The surface that this binder covers on phospholipase A2, an enzyme that hydrolyzes phospholipids, is a largely nonpolar patch of short helical stretches and loops. The binder, a 72-residue miniprotein, lays two helices across it. All structures and effects described here come from computational prediction, and real binding may differ.

Target sequence: MELEIFLMFFLCGCLNGDPGRSQARQKRGIFELPKAIECGTGRAAVLYLNYGCYCGLGGKGRPVDYTDWCCYKHDSCYGIAERCGCHPHFNSYKWKCVNRTVICEPTNDVCQNRACKCDKDLARCLQKAPYKVKHFWYPDSSCVA

Starting binder: NLEDLELYLEKMEKAKKEAAEWIKKYMESGTKDPKLKEKYETYVAYLTEIVAYLPDLKEEIAEARAEEAAKQ

Modelled complex:
């Protein structure tokens, strides 16, 4: 009971913290993330640089559309991994693209597995989302809470 | 659809110009702020990707314009 509560508290504690959130998304997962996005969407990953308020550099405000919501969730996923001691933007992981689906191949490295899961979920989310050119390279001043 | 492609080009050229101008100002400032250094690294990566993509986009636009002209 107390050990299980302790473990749940640490896992929940990773979810409750927000001590450096604004910096985590400035660095790309430069090895895997662009390819995962291209796998899921069929679009060049460059089209997601500074899309809306959350795709690209870390953000603020309300996501501007469903595509931006996908990026918001991905930023949150990376934030959780960072609070738990991972560096998901630098993690290399094993995966393959099968029929527009990211298939993660697990390793003994929990952080690599977390990074792959975050990127897989993003690719699937973006696959279902419409893309609007007007939100590409979106003004930072338009992102208000 | 040619209209969307031309809008992409306009926005990509704007992004290229703005990222390059920001990088220049950062380099001239001499700042050691780690937040600004991270943004610099990100904007260098953005600029690299945009420059690599622009020729492909311009070629796609040229092909779309040729198809449009051939219909007339």
């Amino acid at each position: 009971m107390e050990l299980e509560i302790f473990l749940m508290f640490f896992l929940c504690g990773c979810l409750n913290g927000d001590p450096g959130r604004s910096q985590a998304r400035q660095k790309r997962g430069i090895f895997e993330l662009p390819k995962a996005i291209e796998c899921g969407t069929g679009r060049a990953a460059v089209l997601y640089l500074n899309y809306g308020c959350y795709c690209g550099l870390g953000g603020k405000g309300r996501p501007v559309d469903y595509t931006d919501w996908c990026c918001y969730k991905h930023d949150s996923c990376y934030g959780i991994a960072e609070r738990c001691g991972c560096h998901p933007h630098f993690n290399s992981y094993k995966w393959k693209c099968v029929n527009r689906t990211v298939i993660c191949e697990p390793t003994n490295d929990v952080c690599q597995n977390r990074a792959c899961k975050c990127d897989k979920d993003l690719a699937r989310c973006l696959q279902k989302a419409p893309y609007k050119v007007k939100h590409f390279w979106y003004p930072d001043s338009s992102c208000v809470a | 659809n040619l209209e969307d492609l031309e809008l992409y080009l306009e926005k990509m050229e704007k992004a290229k110009k703005e990222a390059a101008e920001w990088i220049k100002k950062y380099m001239e400032s001499g700042t050691k702020d780690p937040k600004l250094k991270e943004k610099y690294e990100t904007y260098v990566a953005y600029l690299t990707e945009i420059v690599a993509y622009l020729p492909d986009l311009k070629e796609e636009i040229a092909e779309a314009r040729a198809e449009e002209a051939a219909k007339q």

At the outset, the binder's first helix runs along the target's V133, K134, F136 and W137, its second faces the target's A44, L49, N50 and L57, and both reach the target's V46 and L47. Each design swaps binder residues in the incumbent, the best design so far, and is compared with it.

The first design combines K35->L and T42->L in the second helix. K35 has no steady partner, while T42 lies against the target's L57 and hydrogen-bonds to the backbone of its Q26. Predicted affinity is lower, and the binder cannot be placed reliably. Leucine has no hydroxyl to continue the hydrogen bond, but either swap could be responsible.

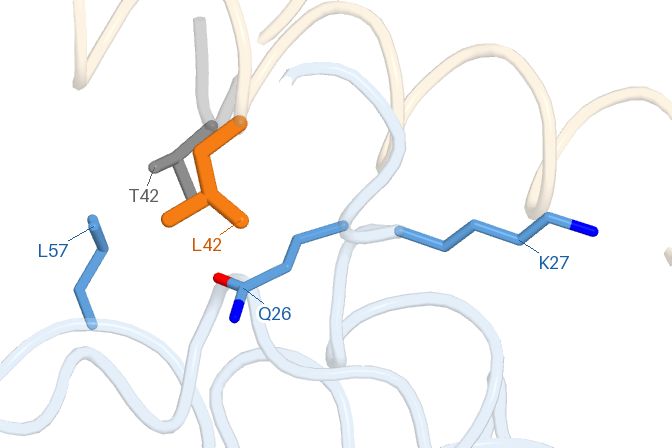
T42->L near the target's Q26, K27 and L57, with the old side chain gray, the new one orange and target residues blue. Dashes in these pictures mark polar contacts in a single prediction; the text goes by what most predictions agree on, which may be fewer bonds.

Y8->F removes the hydroxyl from a first-helix ring that rests on the target's L47, Y131 and V133. The swap is expected to enhance affinity, and F8 joins the incumbent. The ring keeps L47 and V133 and exchanges Y131 for F136. This cluster probably suits a wholly nonpolar side chain, which pays less to leave water.

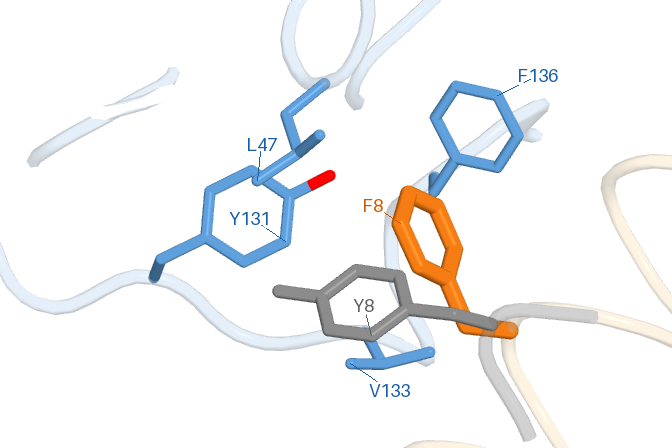
Y8->F among the target's L47, Y131, V133 and F136.

Y46->L replaces a second-helix tyrosine that touches the target's L49 and W137 and hydrogen-bonds to its N50 and the backbone of its L57. The change is computed to be unfavorable. Leucine retains both nonpolar contacts but neither hydrogen bond, and the binder's M12 loses the target's V46. Tyrosine's reach and polar tip both seem useful here.

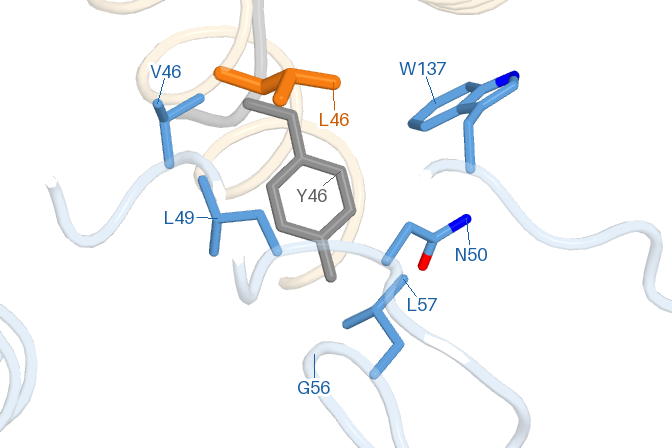
Y46->L with the target's L49, N50, L57 and W137.

K11->S shortens a first-helix lysine that lies along the target's K134 and F136 and hydrogen-bonds to the F136 backbone. Predicted affinity is much lower, with no dependable placement of the binder. Lysine offers a long hydrocarbon stem ending in a hydrogen-bond donor, and serine is probably too short to fill either role.

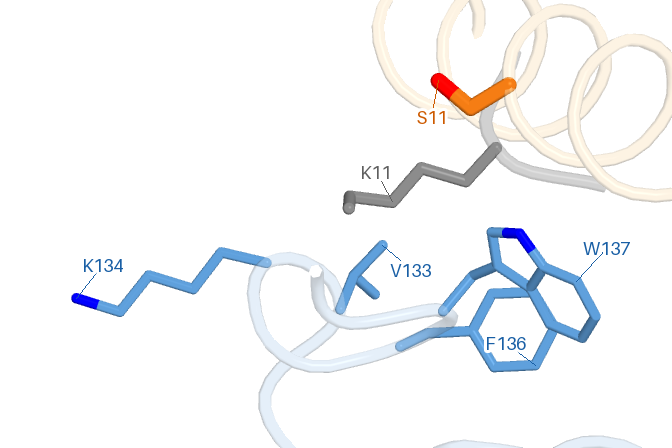
K11->S overlaid beside the target's V133, K134, F136 and W137.

The next design pairs A19->L with E49->A. In the incumbent, A19 makes no steady contact and E49 leans on the target's V46. The pair is expected to enhance affinity, and both swaps are carried forward. L19 reaches the target's W137, while A49 still meets V46. Covering more of the tryptophan could help, as could removing a charge beside valine, but their shares are unknown.

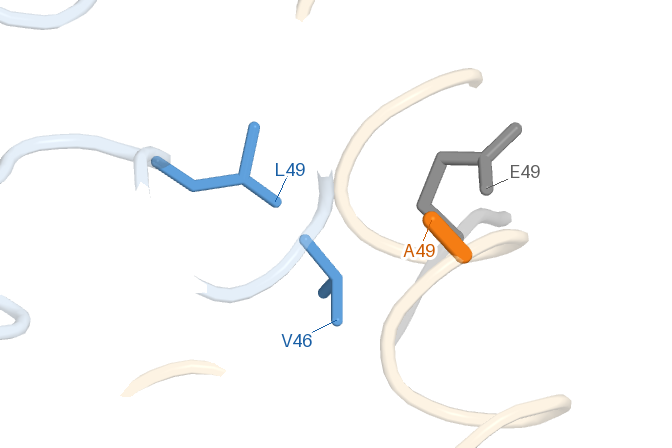
E49->A next to the target's V46 and L49.

F8->Y, K11->Q and E18->A all fall on the first helix. F8 contacts the target's L47, V133 and F136, K11 hydrogen-bonds to the backbone of its K134 and F136, and E18 hydrogen-bonds to its W137. Together they are computed to be strongly unfavorable. The binder sits differently, and none of the new residues has a steady partner. Since the starting binder tolerates Y8, the loss of the polar anchors is a plausible cause.

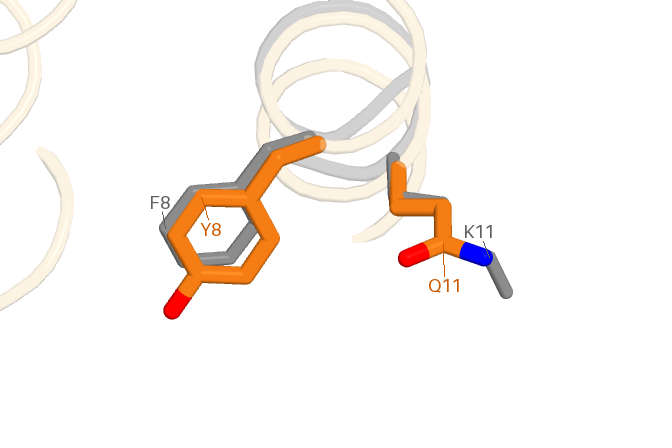
The binder's K11->Q and F8->Y swaps in close-up.

On the second helix come E41->G, Y43->E and A49->G. E41 has no steady contact, Y43 rests on the target's L57, and A49 on its V46. Predicted affinity is lower. G41 remains unengaged, and E43 and G49 only graze the old partners. Nonpolar contact shrinks, and two flexible glycines may also weaken the helix.

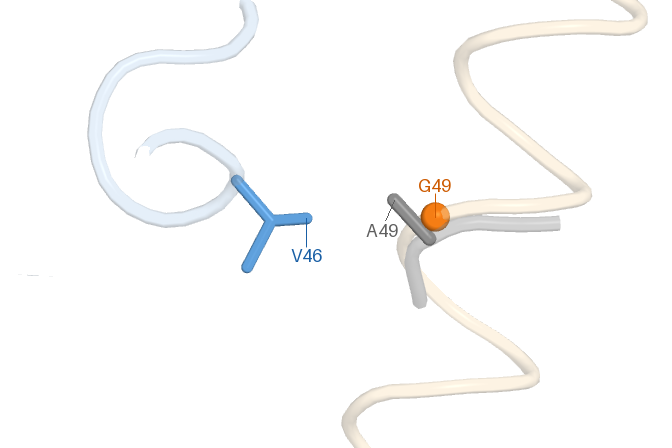
A49->G beside the target's V46.

F8->N, I50->K and Y53->D put polar groups at three positions: F8 by the target's L47, V133 and F136, I50 by its L49, and Y53 by its A44 and V46. This is expected to reduce affinity sharply, and no reliable complex emerges. Burying an amide and two charges against nonpolar surface is likely costly, though no single swap can be blamed.

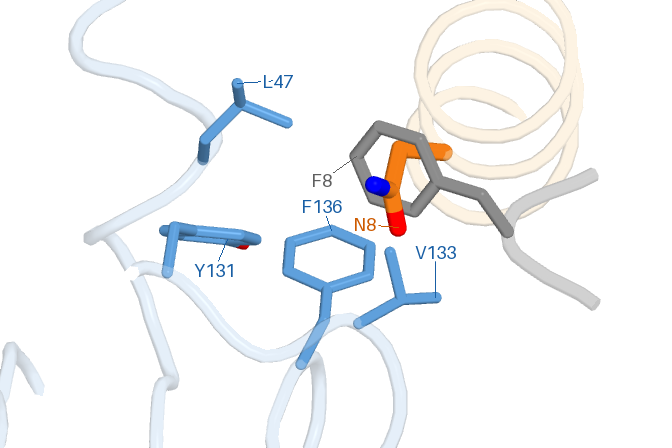
F8->N with the target's L47, Y131, V133 and F136.

A49->T and Y53->F alter two residues that share the target's V46, with Y53 also touching its A44. The combination is computed to be unfavorable. The binder docks in another arrangement, where neither new residue holds a steady contact. Branched threonine may fit poorly, or the tyrosine hydroxyl may matter, but the contacts do not settle this.

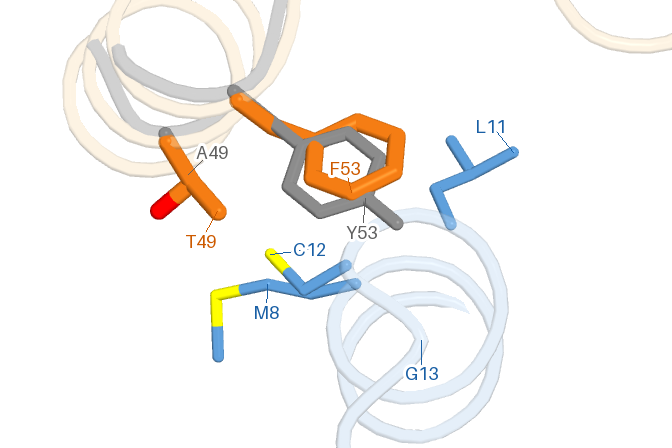
Y53->F and A49->T, with the target's M8, L11, C12 and G13.

L7->A trims a first-helix leucine that sits against the target's V133. Predicted affinity is lower. Alanine finds no lasting partner and the binder changes position, suggesting that even this modest nonpolar contact helps hold the helix in register.

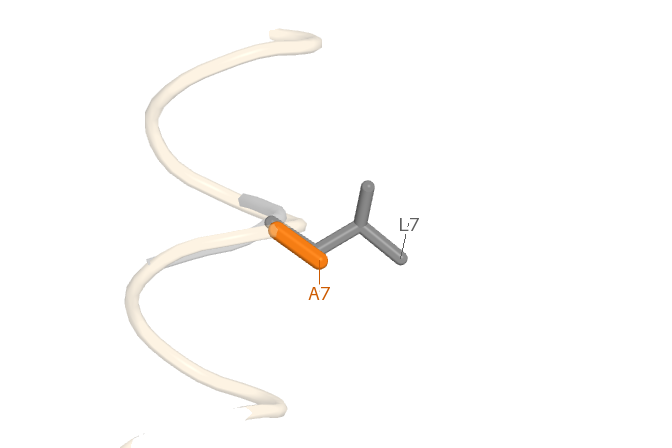
The binder's L7->A swap in close-up.

E18->W, T42->K and Y53->V follow. E18 hydrogen-bonds to the target's W137, T42 meets its L57, and Y53 covers its A44 and V46. The design is expected to reduce affinity greatly. W18 lies against the target's L57 and W137, but K42 merely brushes its F31 and V53 has no steady contact. As the binder shifts, its M12 leaves the target's V46 and its Y46 loses the bond to the L57 backbone. The new aromatic contact apparently cannot repay these losses.

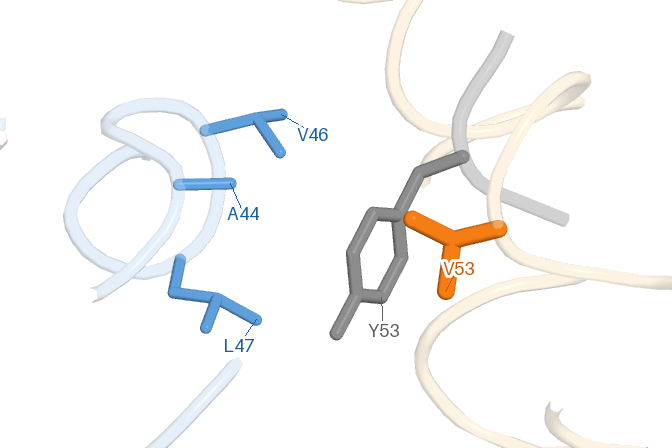
Y53->V near the target's A44, V46 and L47.

Y46->E and I50->S replace two neighbors of the target's L49, of which Y46 also hydrogen-bonds to the backbone of the target's L57. Predicted affinity is far lower, and the binder's position becomes uncertain. The pair strips nonpolar cover from L49, and glutamate, unlike tyrosine, normally cannot donate a hydrogen bond to a backbone carbonyl. Both effects may contribute.

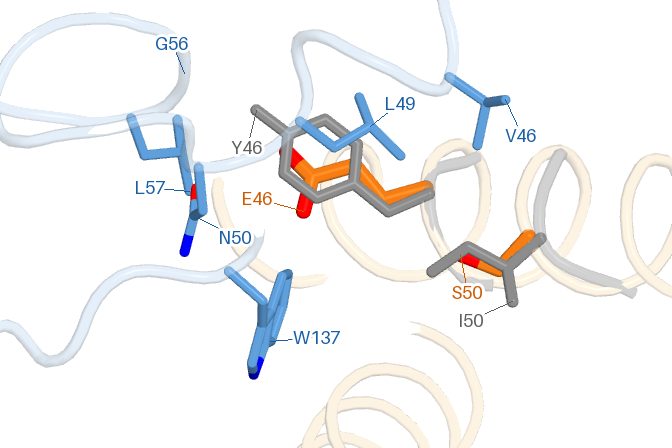
Y46->E and I50->S overlaid near the target's V46, L49, N50 and L57.

A45->D adds a charge at a second-helix position with no steady target contact. It is computed to be unfavorable. The aspartate finds no partner either, yet the binder adopts a different orientation. The contacts offer no explanation.

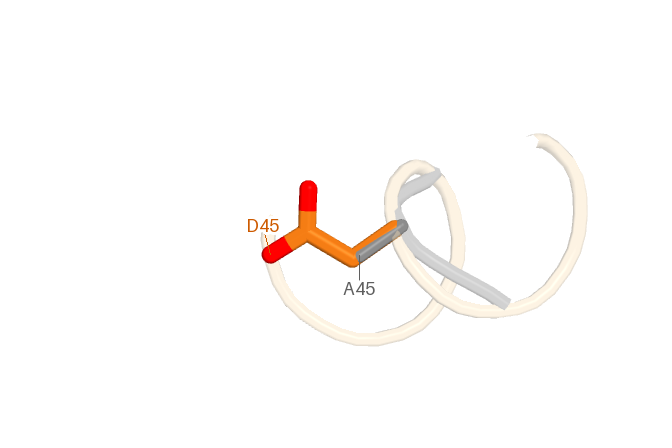
The binder's A45->D swap in close-up.

A45->D appears again, now with F8->L and Y43->K. F8 sits among the target's L47, V133 and F136, Y43 touches its L57, and A45 is free. Predicted affinity is higher, and all three swaps enter the incumbent. L8 keeps all three partners, while K43 only skims L57 and D45 the target's I30. Leucine may fit the cluster more comfortably than a rigid ring, but its effect is not isolated. The aspartate's earlier result shows how much the accompanying swaps can matter.

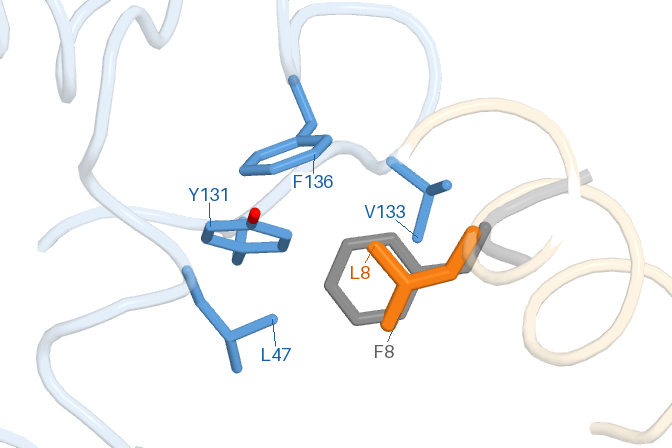
F8->L among the target's L47, Y131, V133 and F136.

D45->E lengthens the acidic side chain that brushes the target's I30. Predicted affinity is essentially unchanged, so D45 stays. Glutamate makes similarly faint contact with the target's R28, and this rim position seems not to discriminate between the two acids.

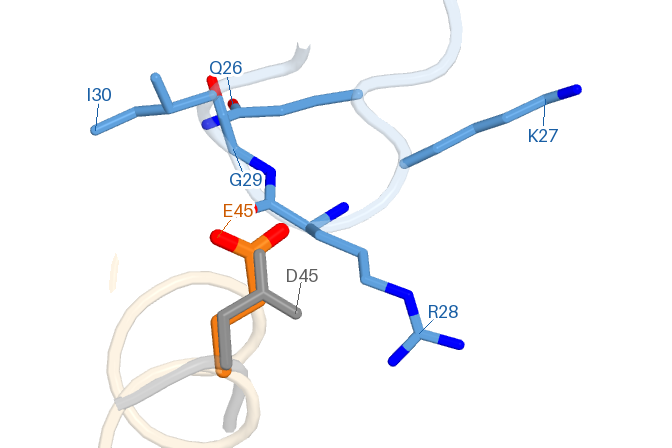
D45->E near the target's R28, G29 and I30.

K11->L, A49->V and I50->L come together. K11 lies along the target's V133, K134 and F136, bonding to the backbone of the latter two. A49 touches the target's V46, and I50 grazes its V46 and L49. The set is expected to reduce affinity. L11 keeps V133 and F136 but forms no hydrogen bonds, V49 meets the target's V46 and L49, and L50 settles on V46. The binder's Y46 gains a bond to the target's L49 backbone but loses side-chain contact with its L57 and W137, while Y53 leaves the target's L47. Closer central contact seems not to offset the lost anchoring.

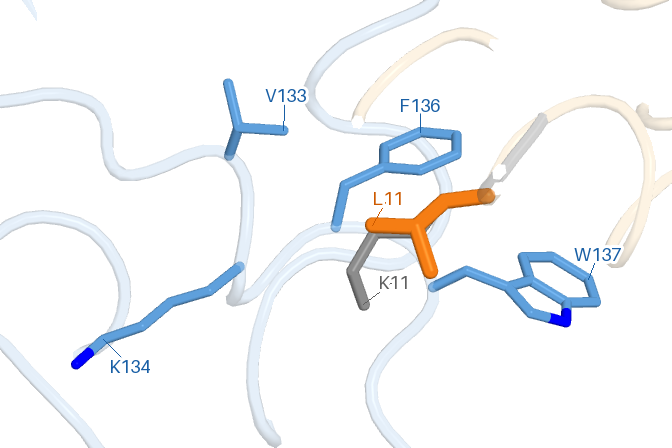
K11->L beside the target's V133, K134, F136 and W137.

K11->N and E41->R change the same lysine and a glutamate in light contact with the target's R28. The pair is computed to be unfavorable. N11 retains only the target's F136, without backbone bonds, and R41 has no steady partner. Asparagine is probably too short despite its polarity, and arginine may be repelled by R28.

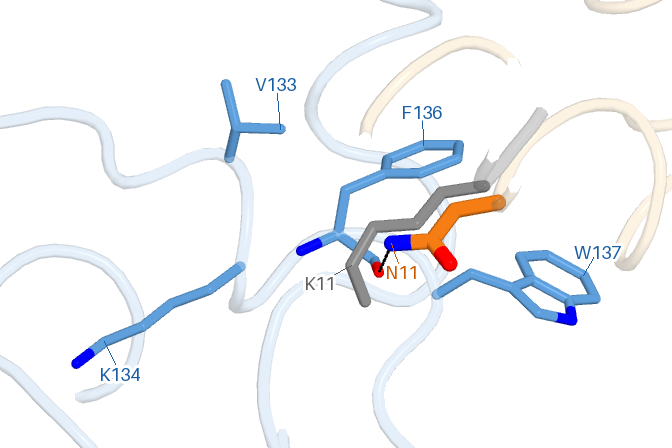
K11->N beside the target's V133, K134, F136 and W137.

L8->R, T42->M and I50->F enlarge three side chains. L8 occupies the target's L47, V133 and F136 cluster, T42 meets its L57, and I50 skims its V46 and L49. Predicted affinity is much lower. The binder lies elsewhere, with all three new residues disengaged. A charge in the nonpolar cluster is a likely cause, though the other bulky groups may interfere too.

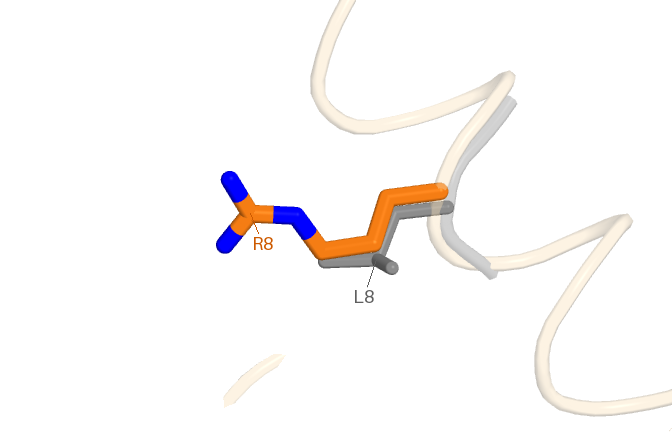
The binder's L8->R swap in close-up.

K11->L, D45->W and Y46->A involve both helices. K11 bonds to the target's K134 and F136 backbone, D45 grazes its I30, and Y46 spans its L49, L57 and W137 while bonding to the L57 backbone. The swaps are expected to reduce affinity severely. The binding arrangement changes, and none of the replacements keeps a steady contact. Removing an anchor from each helix probably leaves too little to fix the orientation.

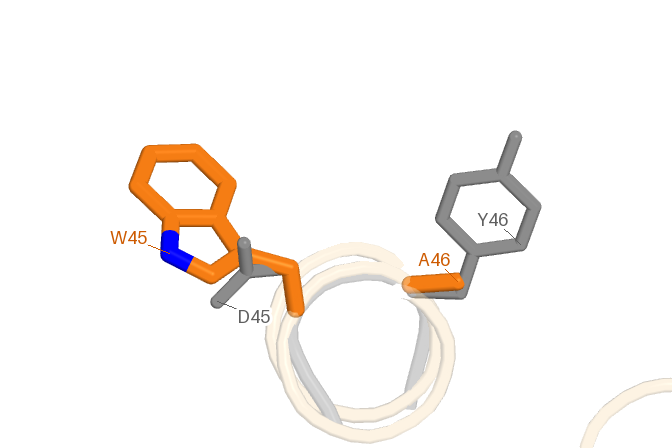
The binder's Y46->A and D45->W swaps in close-up.

The best design overall carries Y8->L, A19->L, Y43->K, A45->D and E49->A. Its predicted affinity is much higher than the starting binder's, and its interface is modelled with confidence.

Final binder: NLEDLELLLEKMEKAKKELAEWIKKYMESGTKDPKLKEKYETKVDYLTAIVAYLPDLKEEIAEARAEEAAKQ

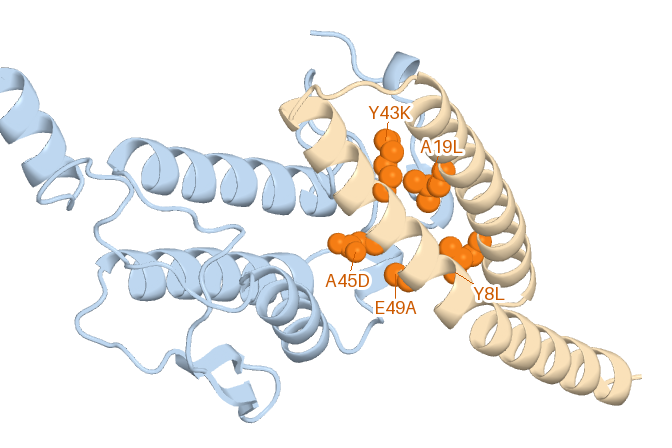
The final complex, with the target pale blue, the binder pale orange and side chains that differ from the start as orange spheres.

The predictions favor a binder with nonpolar contacts held in place by well-positioned hydrogen bonds. On the first helix, lysine at 11 reaches the target's K134 and F136 backbone, leucine at 7 covers its V133, and a nonpolar residue at 8, leucine in the best design, fills its L47, V133 and F136 cluster. The binder's E18 and L19 attend the target's W137. On the second helix, tyrosine at 46 spans the target's L49, L57 and W137 and bonds to the L57 backbone. The target's V46 is best served here by the binder's small A49 and aromatic Y53, though the evidence for these, as for positions 18 and 19, comes from combined swaps.

The predictions argue against shortening the binder's L7, replacing its K11 or Y46, and placing polar or charged groups at positions 8 and 50. Added bulk is no dependable substitute for a lost hydrogen bond, and even rim positions such as 45 need testing in context.